Designing an antibody Fv against an Ammonifex YbaB/EbfC family protein

The chemical problem at this site is that greasy and charged groups sit side by side. The target, a YbaB/EbfC family DNA-binding protein from Ammonifex, presents strands that mix valines with glutamate and arginines, beside helices that mix leucine and isoleucine with glutamines and lysines. A binder has to cover the hydrocarbon without leaving polar groups stranded. All structures and binding changes here are computed, and none is confirmed by measurement.

Target sequence: MWELSGLGDLLNKVGKIAEALKESRVEVQGKWVTLVFNGMQEVLRIRVAPEGCKDIGKLEADLARTFNQGLILSRQAAKKKIEEITGWSIPEIPGLL

Starting Fv: VH: EVQLVESGGGLVQPGGSLRLSCAASGFDLDNNTIHWVRQAPGKGLEWVASISLLMEEISYADSVKGRFTISADTSKNTAYLQMNSLRAEDTAVYYCARGGYAEYNDVYYNNNGLGYWGQGTLVTVSS VL: DIQMTQSPSSLSASVGDRVTITCRASQSIYSKLAWYQQKPGKAPKLLIYSASTLQSGVPSRFSGSRSGTDFTLTISSLQPEDFATYYCQQYKSSYPLTFGQGTKVEIK

Here is the predicted structure of the unmutated complex.
Amino acid sequence: MWELSGLGDLLNKVGKIAEALKESRVEVQGKWVTLVFNGMQEVLRIRVAPEGCKDIGKLEADLARTFNQGLILSRQAAKKKIEEITGWSIPEIPGLL
Amino acid sequence: EVQLVESGGGLVQPGGSLRLSCAASGFDLDNNTIHWVRQAPGKGLEWVASISLLMEEISYADSVKGRFTISADTSKNTAYLQMNSLRAEDTAVYYCARGGYAEYNDVYYNNNGLGYWGQGTLVTVSS
Amino acid sequence: DIQMTQSPSSLSASVGDRVTITCRASQSIYSKLAWYQQKPGKAPKLLIYSASTLQSGVPSRFSGSRSGTDFTLTISSLQPEDFATYYCQQYKSSYPLTFGQGTKVEIK
């Protein structure tokens, strides 16, 4: 439930949240791929090891797995940052923040 | 096994130059950030410079901007710190360091702590 | 720049004591804080990252906590090998990285 006394505080914190998420970095490594996300779940960098290019099927599998784990980590980092800025306790919801 | 080995320290006069090397093994420099952190005798730790080949970013502490240059040679898997116009206050043990990893469901992520350090190399700037 | 103020600068304790070291950031750094142990003549060793997460291989007697801009490293039962200097370090997403001045822990 959002209280009226908290509206100004929430609006100020939305700006801090957006800035903090955009500046955050989550760097993850699979077997052949390295990915960098920010807290807005944007992919900032992809790097593929040349050895991974020897078997495209295995590379694609590694990429899909590494991407999915990186997205989970990005959401977890965003959740933690939002909790730290707001003081809220955000419940775990599988597949969400 | 992840290892970092510094070399190139020594005695140098004020105004002189020195190049430090940080040889990396057990990981690719291309995918990591290397930091130089120094410690003056009897003093605390001071960050000096960082290079991320992954993000193509370089940063320097204000105390060394314009005098020090960080670089890397990926063919040798080695980072460098070129130190020019050295001053007595640059006297320190210089460490190179890399971010630590944490594991999550069979992937590794940078935990942003400095989890791997070299042994350090001493730089003495004295007349 | 973000200043990290550590206290105490030194302390003496007996084996088995609970030891607490504090670190205050000059502005909010959220949980972007690491703790290091450094023994004489050696490189620092990472103990804790993200304010409270224990680095792999670090004994469970070490723990970290955060209250606002105040951070605490606790050694629940001091061991002889814990003689060292401890540093906090902030790594909020922009440089410079800054360290506290250190806390020397001496074993009686």
């Amino acid at each position: 439930m959002w209280e009226l006394s908290g509206l100004g505080d929430l609006l100020n914190k939305v700006g801090k949240i957006a800035e903090a998420l955009k500046e955050s970095r989550v760097e993850v490594q699979g077997k052949w791929v390295t990915l960098v996300f920010n807290g807005m779940q944007e992919v900032l960098r992809i790097r593929v090891a040349p050895e991974g290019c020897k078997d495209i099927g295995k590379l694609e599998a590694d990429l899909a797995r590494t991407f999915n784990q990186g997205l989970i980590l990005s959401r977890q980092a965003a959740k933690k940052k939002i909790e730290e800025i707001t003081g809220w306790s955000i419940p775990e919801i599988p597949g969400l923040l | 096994e992840v290892q970092l080995v510094e070399s190139g320290g020594g005695l140098v006069q004020p105004g002189g130059s020195l190049r430090l090397s940080c040889a990396a093994s057990g990981f690719d420099l291309d995918n990591n950030t290397i930091h130089w952190v120094r410690q003056a005798p009897g003093k605390g730790l001071e960050w000096v410079a960082s290079i991320s080949l992954l993000m193509e970013e370089i940063s320097y502490a204000d105390s060394v901007k314009g005098r020090f240059t960080i670089s890397a040679d990926t063919s040798k898997n080695t980072a460098y710190l070129q130190m020019n116009s050295l001053r007595a206050e640059d006297t320190a043990v210089y460490y190179c360091a890399r971010g630590g990893y944490a594991e999550y469901n069979d992937v590794y992520y940078n935990n942003n702590g400095l989890g791997y350090w070299g042994q350090g190399t001493l730089v003495t700037v004295s007349s | 720049d973000i200043q990290m103020t550590q206290s105490p600068s030194s302390l003496s304790a007996s084996v088995g004591d609970r030891v607490t070291i504090t670190c205050r950031a000059s502005q909010s750094i959220y949980s972007k804080l690491a703790w290091y142990q450094q023994k004489p003549g050696k490189a620092p060793k990472l103990l804790i990252y993200s304010a409270s997460t224990l680095q792999s291989g670090v004994p469970s007697r070490f723990s970290g906590s955060r209250s606002g801009t105040d951070f605490t490293l606790t050694i629940s039962s001091l061991q002889p090998e814990d003689f060292a200097t401890y540093y906090c370090q902030q790594y909020k997403s922009s440089y410079p990285l800054t360290f506290g001045q250190g806390t020397k822990v001496e074993i009686k």

Binder residues carry HC (heavy chain) or LC (light chain), and unprefixed residues are the target's. Numbering is sequential along each chain. Initially, CDR-H1 and CDR-H2 meet the strands, CDR-H3 spans strand and helix, and CDR-L1 lies against helical Lys81, Glu84 and Ile85. Each trial mutates the template, meaning the best design so far.

1. HC Tyr109 to Asn, with LC Ser93 to His. According to the prediction, this variant binds far worse than the template. HC Tyr109, in CDR-H3, covers Val28 and Leu73, while LC Ser93, in CDR-L3, rests against Glu23. The variant cannot be placed reliably on the target. Taking a ring off a hydrophobic patch is a plausible cost, but either mutation could be responsible.

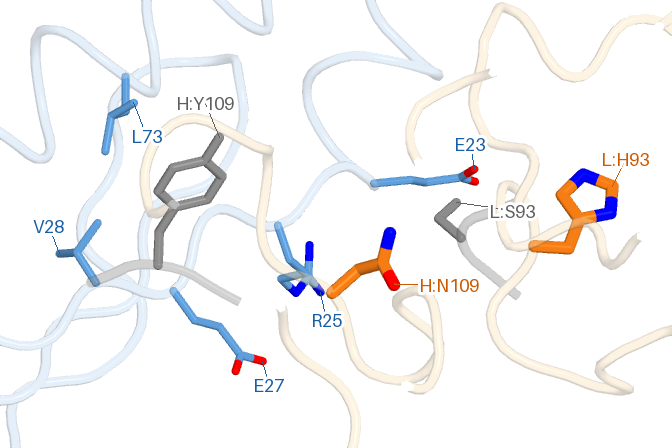
HC Tyr109 to Asn and LC Ser93 to His, overlaid on the template's pose near Glu23, Val28 and Leu73, with old side chains gray, new ones orange and target residues blue. Dashes in these pictures mark polar contacts in a single prediction; the text counts only contacts that most of the models share.

2. HC Tyr101 to Phe, with HC Tyr104 to Gly. This CDR-H3 variant should bind far less tightly than the template. The first mutation removes the hydroxyl from a residue that hydrogen-bonds to Gln29. The second deletes a side chain that covers Ile72 and Leu73 and bonds to Gln76. No dependable complex emerges to show which loss matters more.

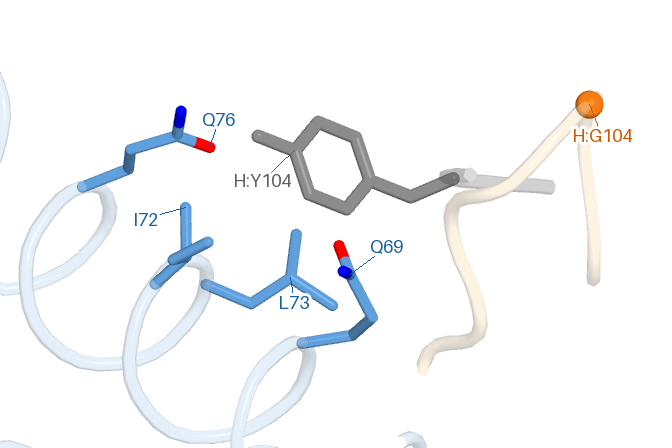
HC Tyr104 to Gly, overlaid on the template's pose beside Ile72, Leu73 and Gln76.

3. HC Tyr104 to Val, with HC Tyr108 to Asn. What this pair does, basically, is leave predicted binding about where it was, so the template stays. The valine gives up the tyrosine's helix contacts and only grazes Gln69. HC Asn108 keeps the main-chain hydrogen bond to Gln29, which needs no ring. Elsewhere, HC Asn105 loses its bond to Gln69, but new contacts from HC Asn31 to Gln29 and HC Val107 to Val28 may compensate.

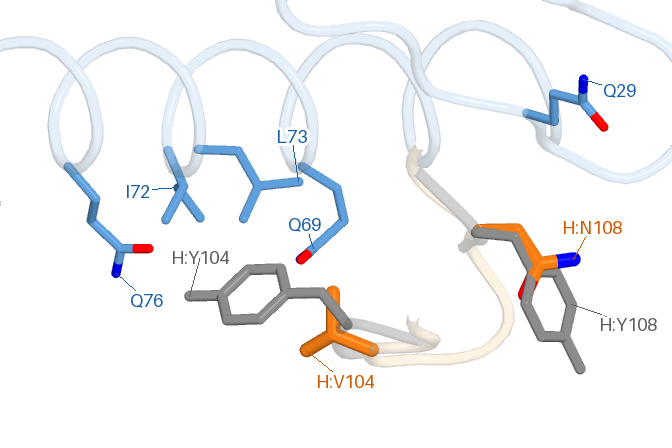
HC Tyr104 to Val and HC Tyr108 to Asn, with Gln29, Gln69, Ile72 and Leu73.

4. HC Asp30 to Thr. The prediction has this variant binding about as well as the template, which is retained. Both CDR-H1 residues make a backbone hydrogen bond with Arg47. Packing against that arginine disappears, as does the backbone bond between LC Ser31 and Glu84, but the negative charge here appears dispensable.

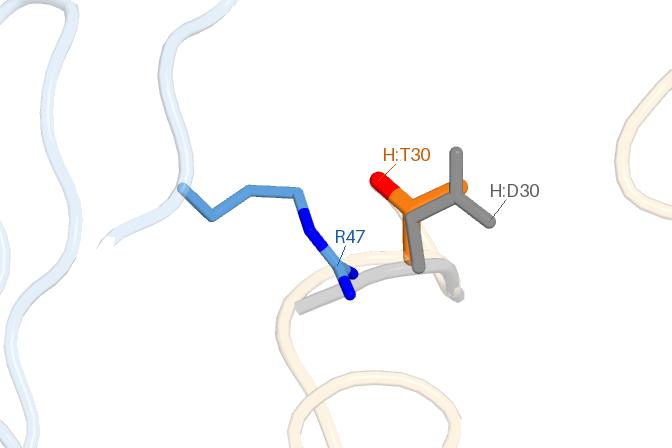
HC Asp30 to Thr beside Arg47.

5. HC Tyr108 to Gly. The variant is expected to bind far more weakly than the template. This position pairs with Gln29 backbone to backbone, yet with glycine no trustworthy binding geometry is found. Since asparagine is tolerated in trial 3, the likely trouble is glycine's flexibility, which could loosen the loop.

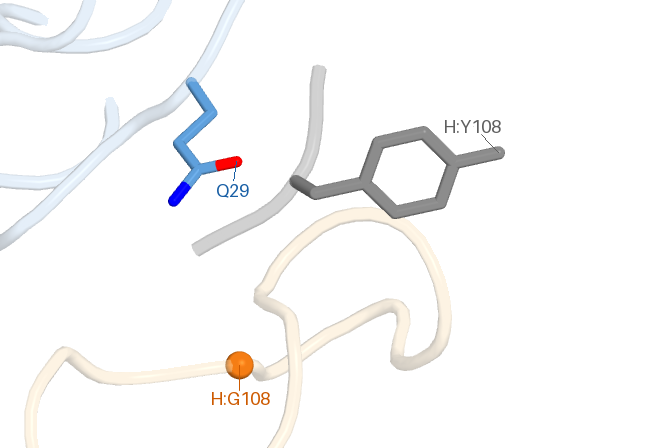
HC Tyr108 to Gly, superimposed on the template's pose at Gln29.

6. HC Asn105 to Asp, with HC Asn110 to Thr. The modelled effect is to reduce binding sharply. In the template, these CDR-H3 amides hydrogen-bond to Gln69 and Glu27 respectively, and HC Asn110 also pairs with the Glu27 backbone. The variant's placement is uncertain. Aspartate lacks the amide's donor and threonine has less reach, so either could spoil a polar fit.

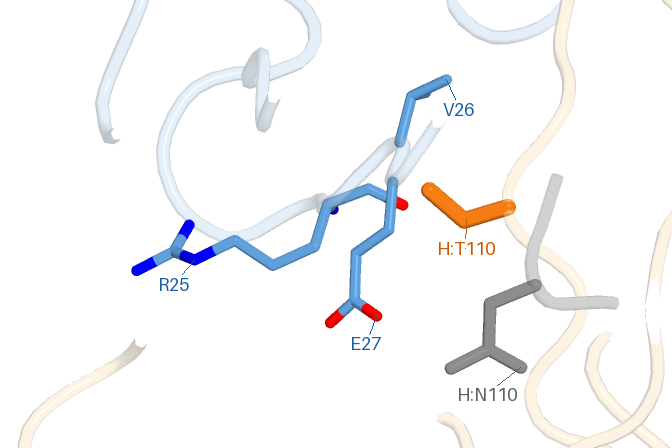
HC Asn110 to Thr, overlaid on the template's pose near Arg25, Val26 and Glu27.

7. HC Asn105 to Leu. According to the prediction, this binds far worse than the template. Leucine is similar in size but cannot reproduce the amide's hydrogen bond to Gln69. There is no reliable structure to inspect, though this lone mutation suggests that the position needs polarity or asparagine's backbone preferences.

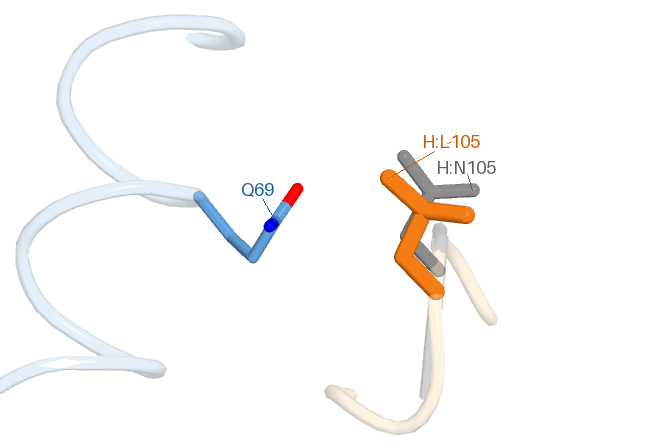
HC Asn105 to Leu beside Gln69.

8. HC Tyr101 to Trp. This variant should bind more tightly, and it becomes the template. Tyrosine touches and hydrogen-bonds to Gln29, whereas the larger indole lies across Glu27, Val28 and Gln29. Broader coverage of the strand seems to outweigh the lost bond. Nearby, HC Val107 takes over from HC Tyr109 on Val28, and HC Met55 gains contact with Arg45.

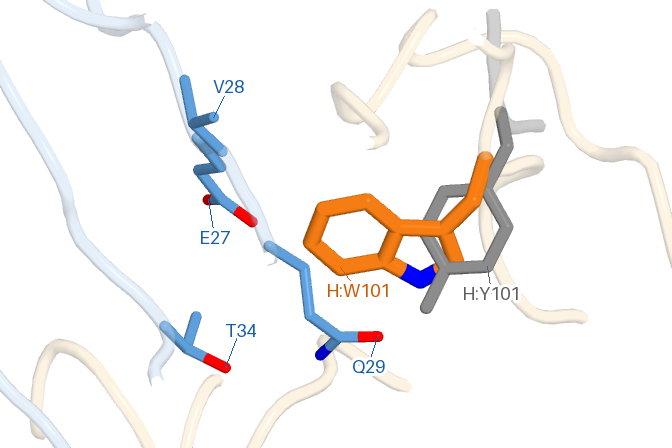
HC Tyr101 to Trp, with Glu27, Val28, Gln29 and Thr34.

9. HC Asn31 to Gln, with HC Tyr104 to Met. What these do is cut predicted binding substantially. In CDR-H1, glutamine turns a glancing contact into a hydrogen bond to Thr34 and packing against Arg47. Methionine keeps Leu73 but loses Ile72 and Gln76, and HC Asn105 stops packing against Gln69. A weaker hold on the helix may contribute, but valine sheds those ring contacts harmlessly in trial 3, so the explanation is incomplete.

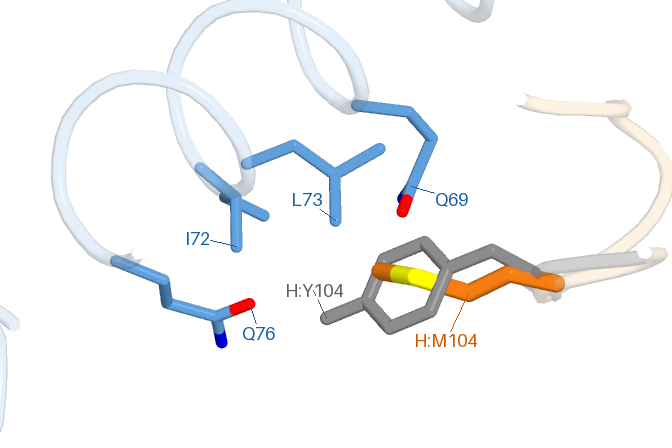
HC Tyr104 to Met, with Gln69, Ile72, Leu73 and Gln76.

10. HC Asp28 to Thr, with HC Trp101 to Tyr. The prediction is weaker binding than the template's. Neither residue at HC 28, in CDR-H1, engages the target consistently. The restored tyrosine regains its bond to Gln29 but leaves Glu27 and Val28, although HC Leu54 picks up Glu27. Together with trial 8, this points to the missing indole.

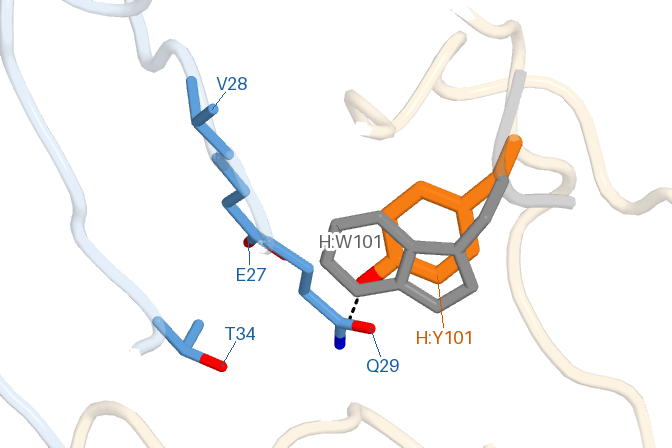
HC Trp101 to Tyr beside Glu27, Val28 and Gln29.

11. HC Met55 to Tyr, with LC Lys32 to Glu. The variant should bind more tightly than the template, and both mutations carry forward. In CDR-H2, tyrosine keeps Val36, trades Arg45 for Arg25 and Glu27, and hydrogen-bonds to Glu27. In CDR-L1, a lysine with no stable partner gives way to a glutamate that forms a salt bridge with Lys81. Either could supply the gain, which comes despite HC Trp101 slipping off Glu27 and Val28.

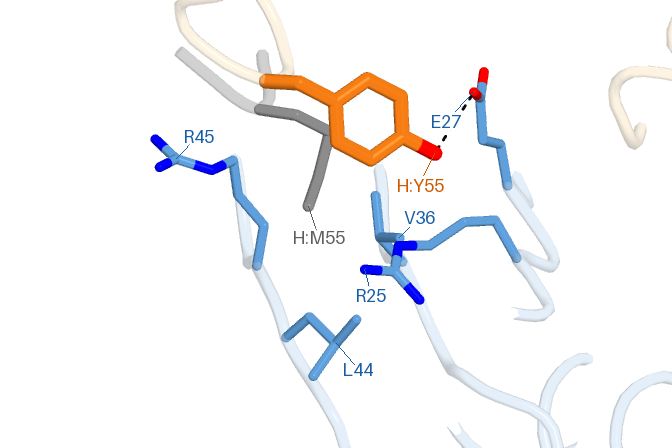
HC Met55 to Tyr, with Arg25, Glu27, Val36 and Arg45.

12. HC Asn110 to Lys. What this does, basically, is reduce computed binding. Lysine preserves the backbone pairing and packing with Glu27 and replaces the side-chain hydrogen bond with a salt bridge. The contacts alone do not explain the decline. Perhaps desolvating and immobilizing a long, charged side chain costs more than the bridge returns.

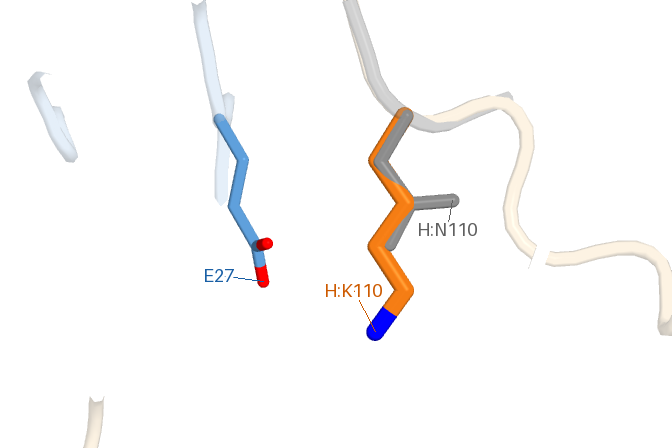
HC Asn110 to Lys beside Glu27.

13. HC Tyr55 to Lys, with HC Tyr104 to Leu. According to the prediction, this pair binds far worse than the template. Lysine keeps Val36 and forms a salt bridge with Glu27 but loses Arg25. Leucine holds Leu73 while giving up Gln69, Ile72 and Gln76. HC Leu54 also leaves Glu27, and HC Val107 leaves Val28. Thinner packing across both strands and helix is a plausible cause.

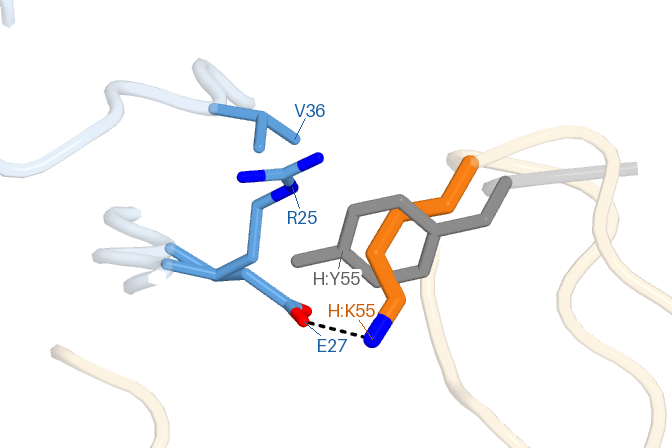
HC Tyr55 to Lys, with Arg25, Glu27 and Val36.

14. HC Gly99 to Asp, with HC Tyr104 to Phe. This variant should bind more tightly, and it replaces the template. Phenylalanine retains the ring's packing against Gln69, Ile72 and Leu73, so the lost bond to Gln76 looks expendable. HC 99 has no lasting target contact before or after, though aspartate might restrain CDR-H3. Elsewhere, HC Asn31 shifts from Thr34 to bond with Arg47, HC Leu54 regains Arg47, and HC Trp101 regains Glu27. Neither mutation can be credited alone.

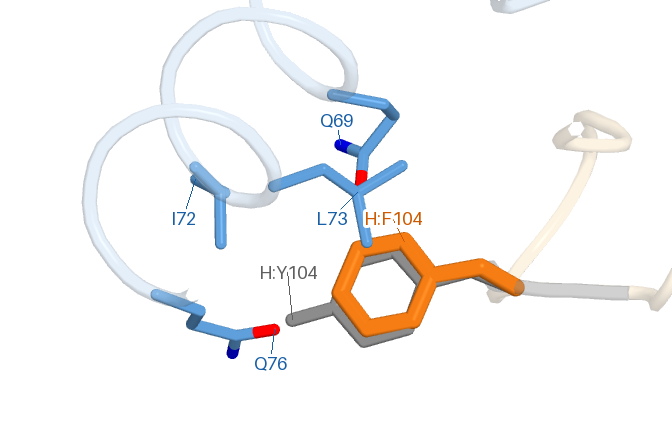
HC Tyr104 to Phe, with Gln69, Ile72, Leu73 and Gln76.

15. HC Val107 to Tyr, with HC Tyr109 to Phe. The computed effect is a steep fall in binding. HC Tyr107 keeps Thr66 and Gln69, reaches Gly30 and bonds to Arg65, but loses Val28. HC Phe109 still covers Leu73. Meanwhile, HC Asn31 loses its bond to Arg47, HC Leu54 leaves Glu27, and HC Trp101 leaves Gln29. The added bulk may pry the binder off the strands, though the missing hydroxyl at HC 109 could also matter.

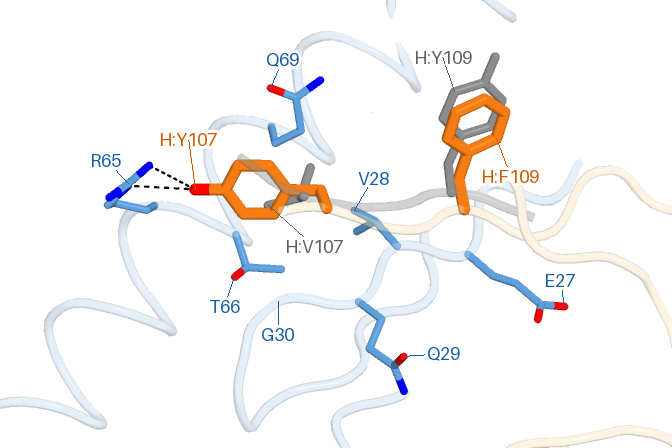
HC Val107 to Tyr and HC Tyr109 to Phe, with Val28, Gly30, Arg65, Thr66 and Gln69.

The best design overall comes from trial 14 and is predicted to bind far better than the start. It carries HC Met55 to Tyr, HC Gly99 to Asp, HC Tyr101 to Trp, HC Tyr104 to Phe and LC Lys32 to Glu.

Final Fv: VH: EVQLVESGGGLVQPGGSLRLSCAASGFDLDNNTIHWVRQAPGKGLEWVASISLLYEEISYADSVKGRFTISADTSKNTAYLQMNSLRAEDTAVYYCARDGWAEFNDVYYNNNGLGYWGQGTLVTVSS VL: DIQMTQSPSSLSASVGDRVTITCRASQSIYSELAWYQQKPGKAPKLLIYSASTLQSGVPSRFSGSRSGTDFTLTISSLQPEDFATYYCQQYKSSYPLTFGQGTKVEIK

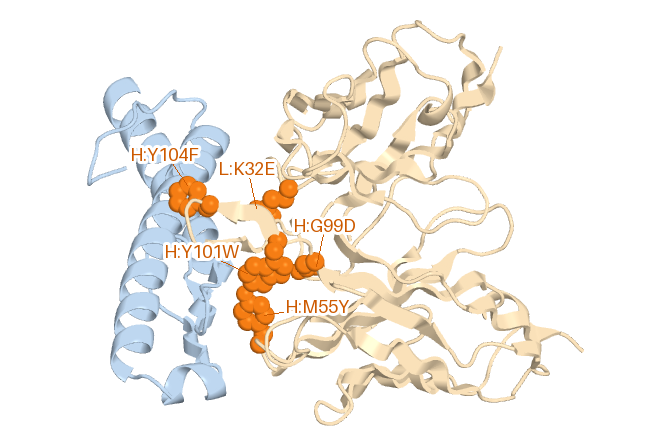
The final complex, with the target pale blue, the binder pale orange and side chains that differ from the start as orange spheres.

So what does this target want? On the strands, the predictions favor broad packing surfaces: tryptophan at HC 101 over Glu27 to Gln29, the only gain isolated by a single mutation, with HC Leu54 and HC Tyr55 around Val36. HC 108 and HC 110 add main-chain pairing with Gln29 and Glu27. On the helical surface, they favor rings at HC 104 and HC 109 over Leu73, although valine at HC 104 is tolerated in one combination, and a compact valine at HC 107 between helix and strand. The preferred polar partners are asparagines at HC 105 and HC 110, facing Gln69 and Glu27, and glutamate at LC 32 opposite Lys81, with LC Tyr30 and LC Ser31 holding Glu84.

The predictions argue directly against glycine at HC 108, leucine at HC 105 and lysine at HC 110. Paired mutations also cast doubt on bulk at HC 107 and on removing the ring at HC 55 or HC 109. Above all, an added hydrogen bond or salt bridge does not guarantee better predicted binding, particularly when the surrounding packing suffers.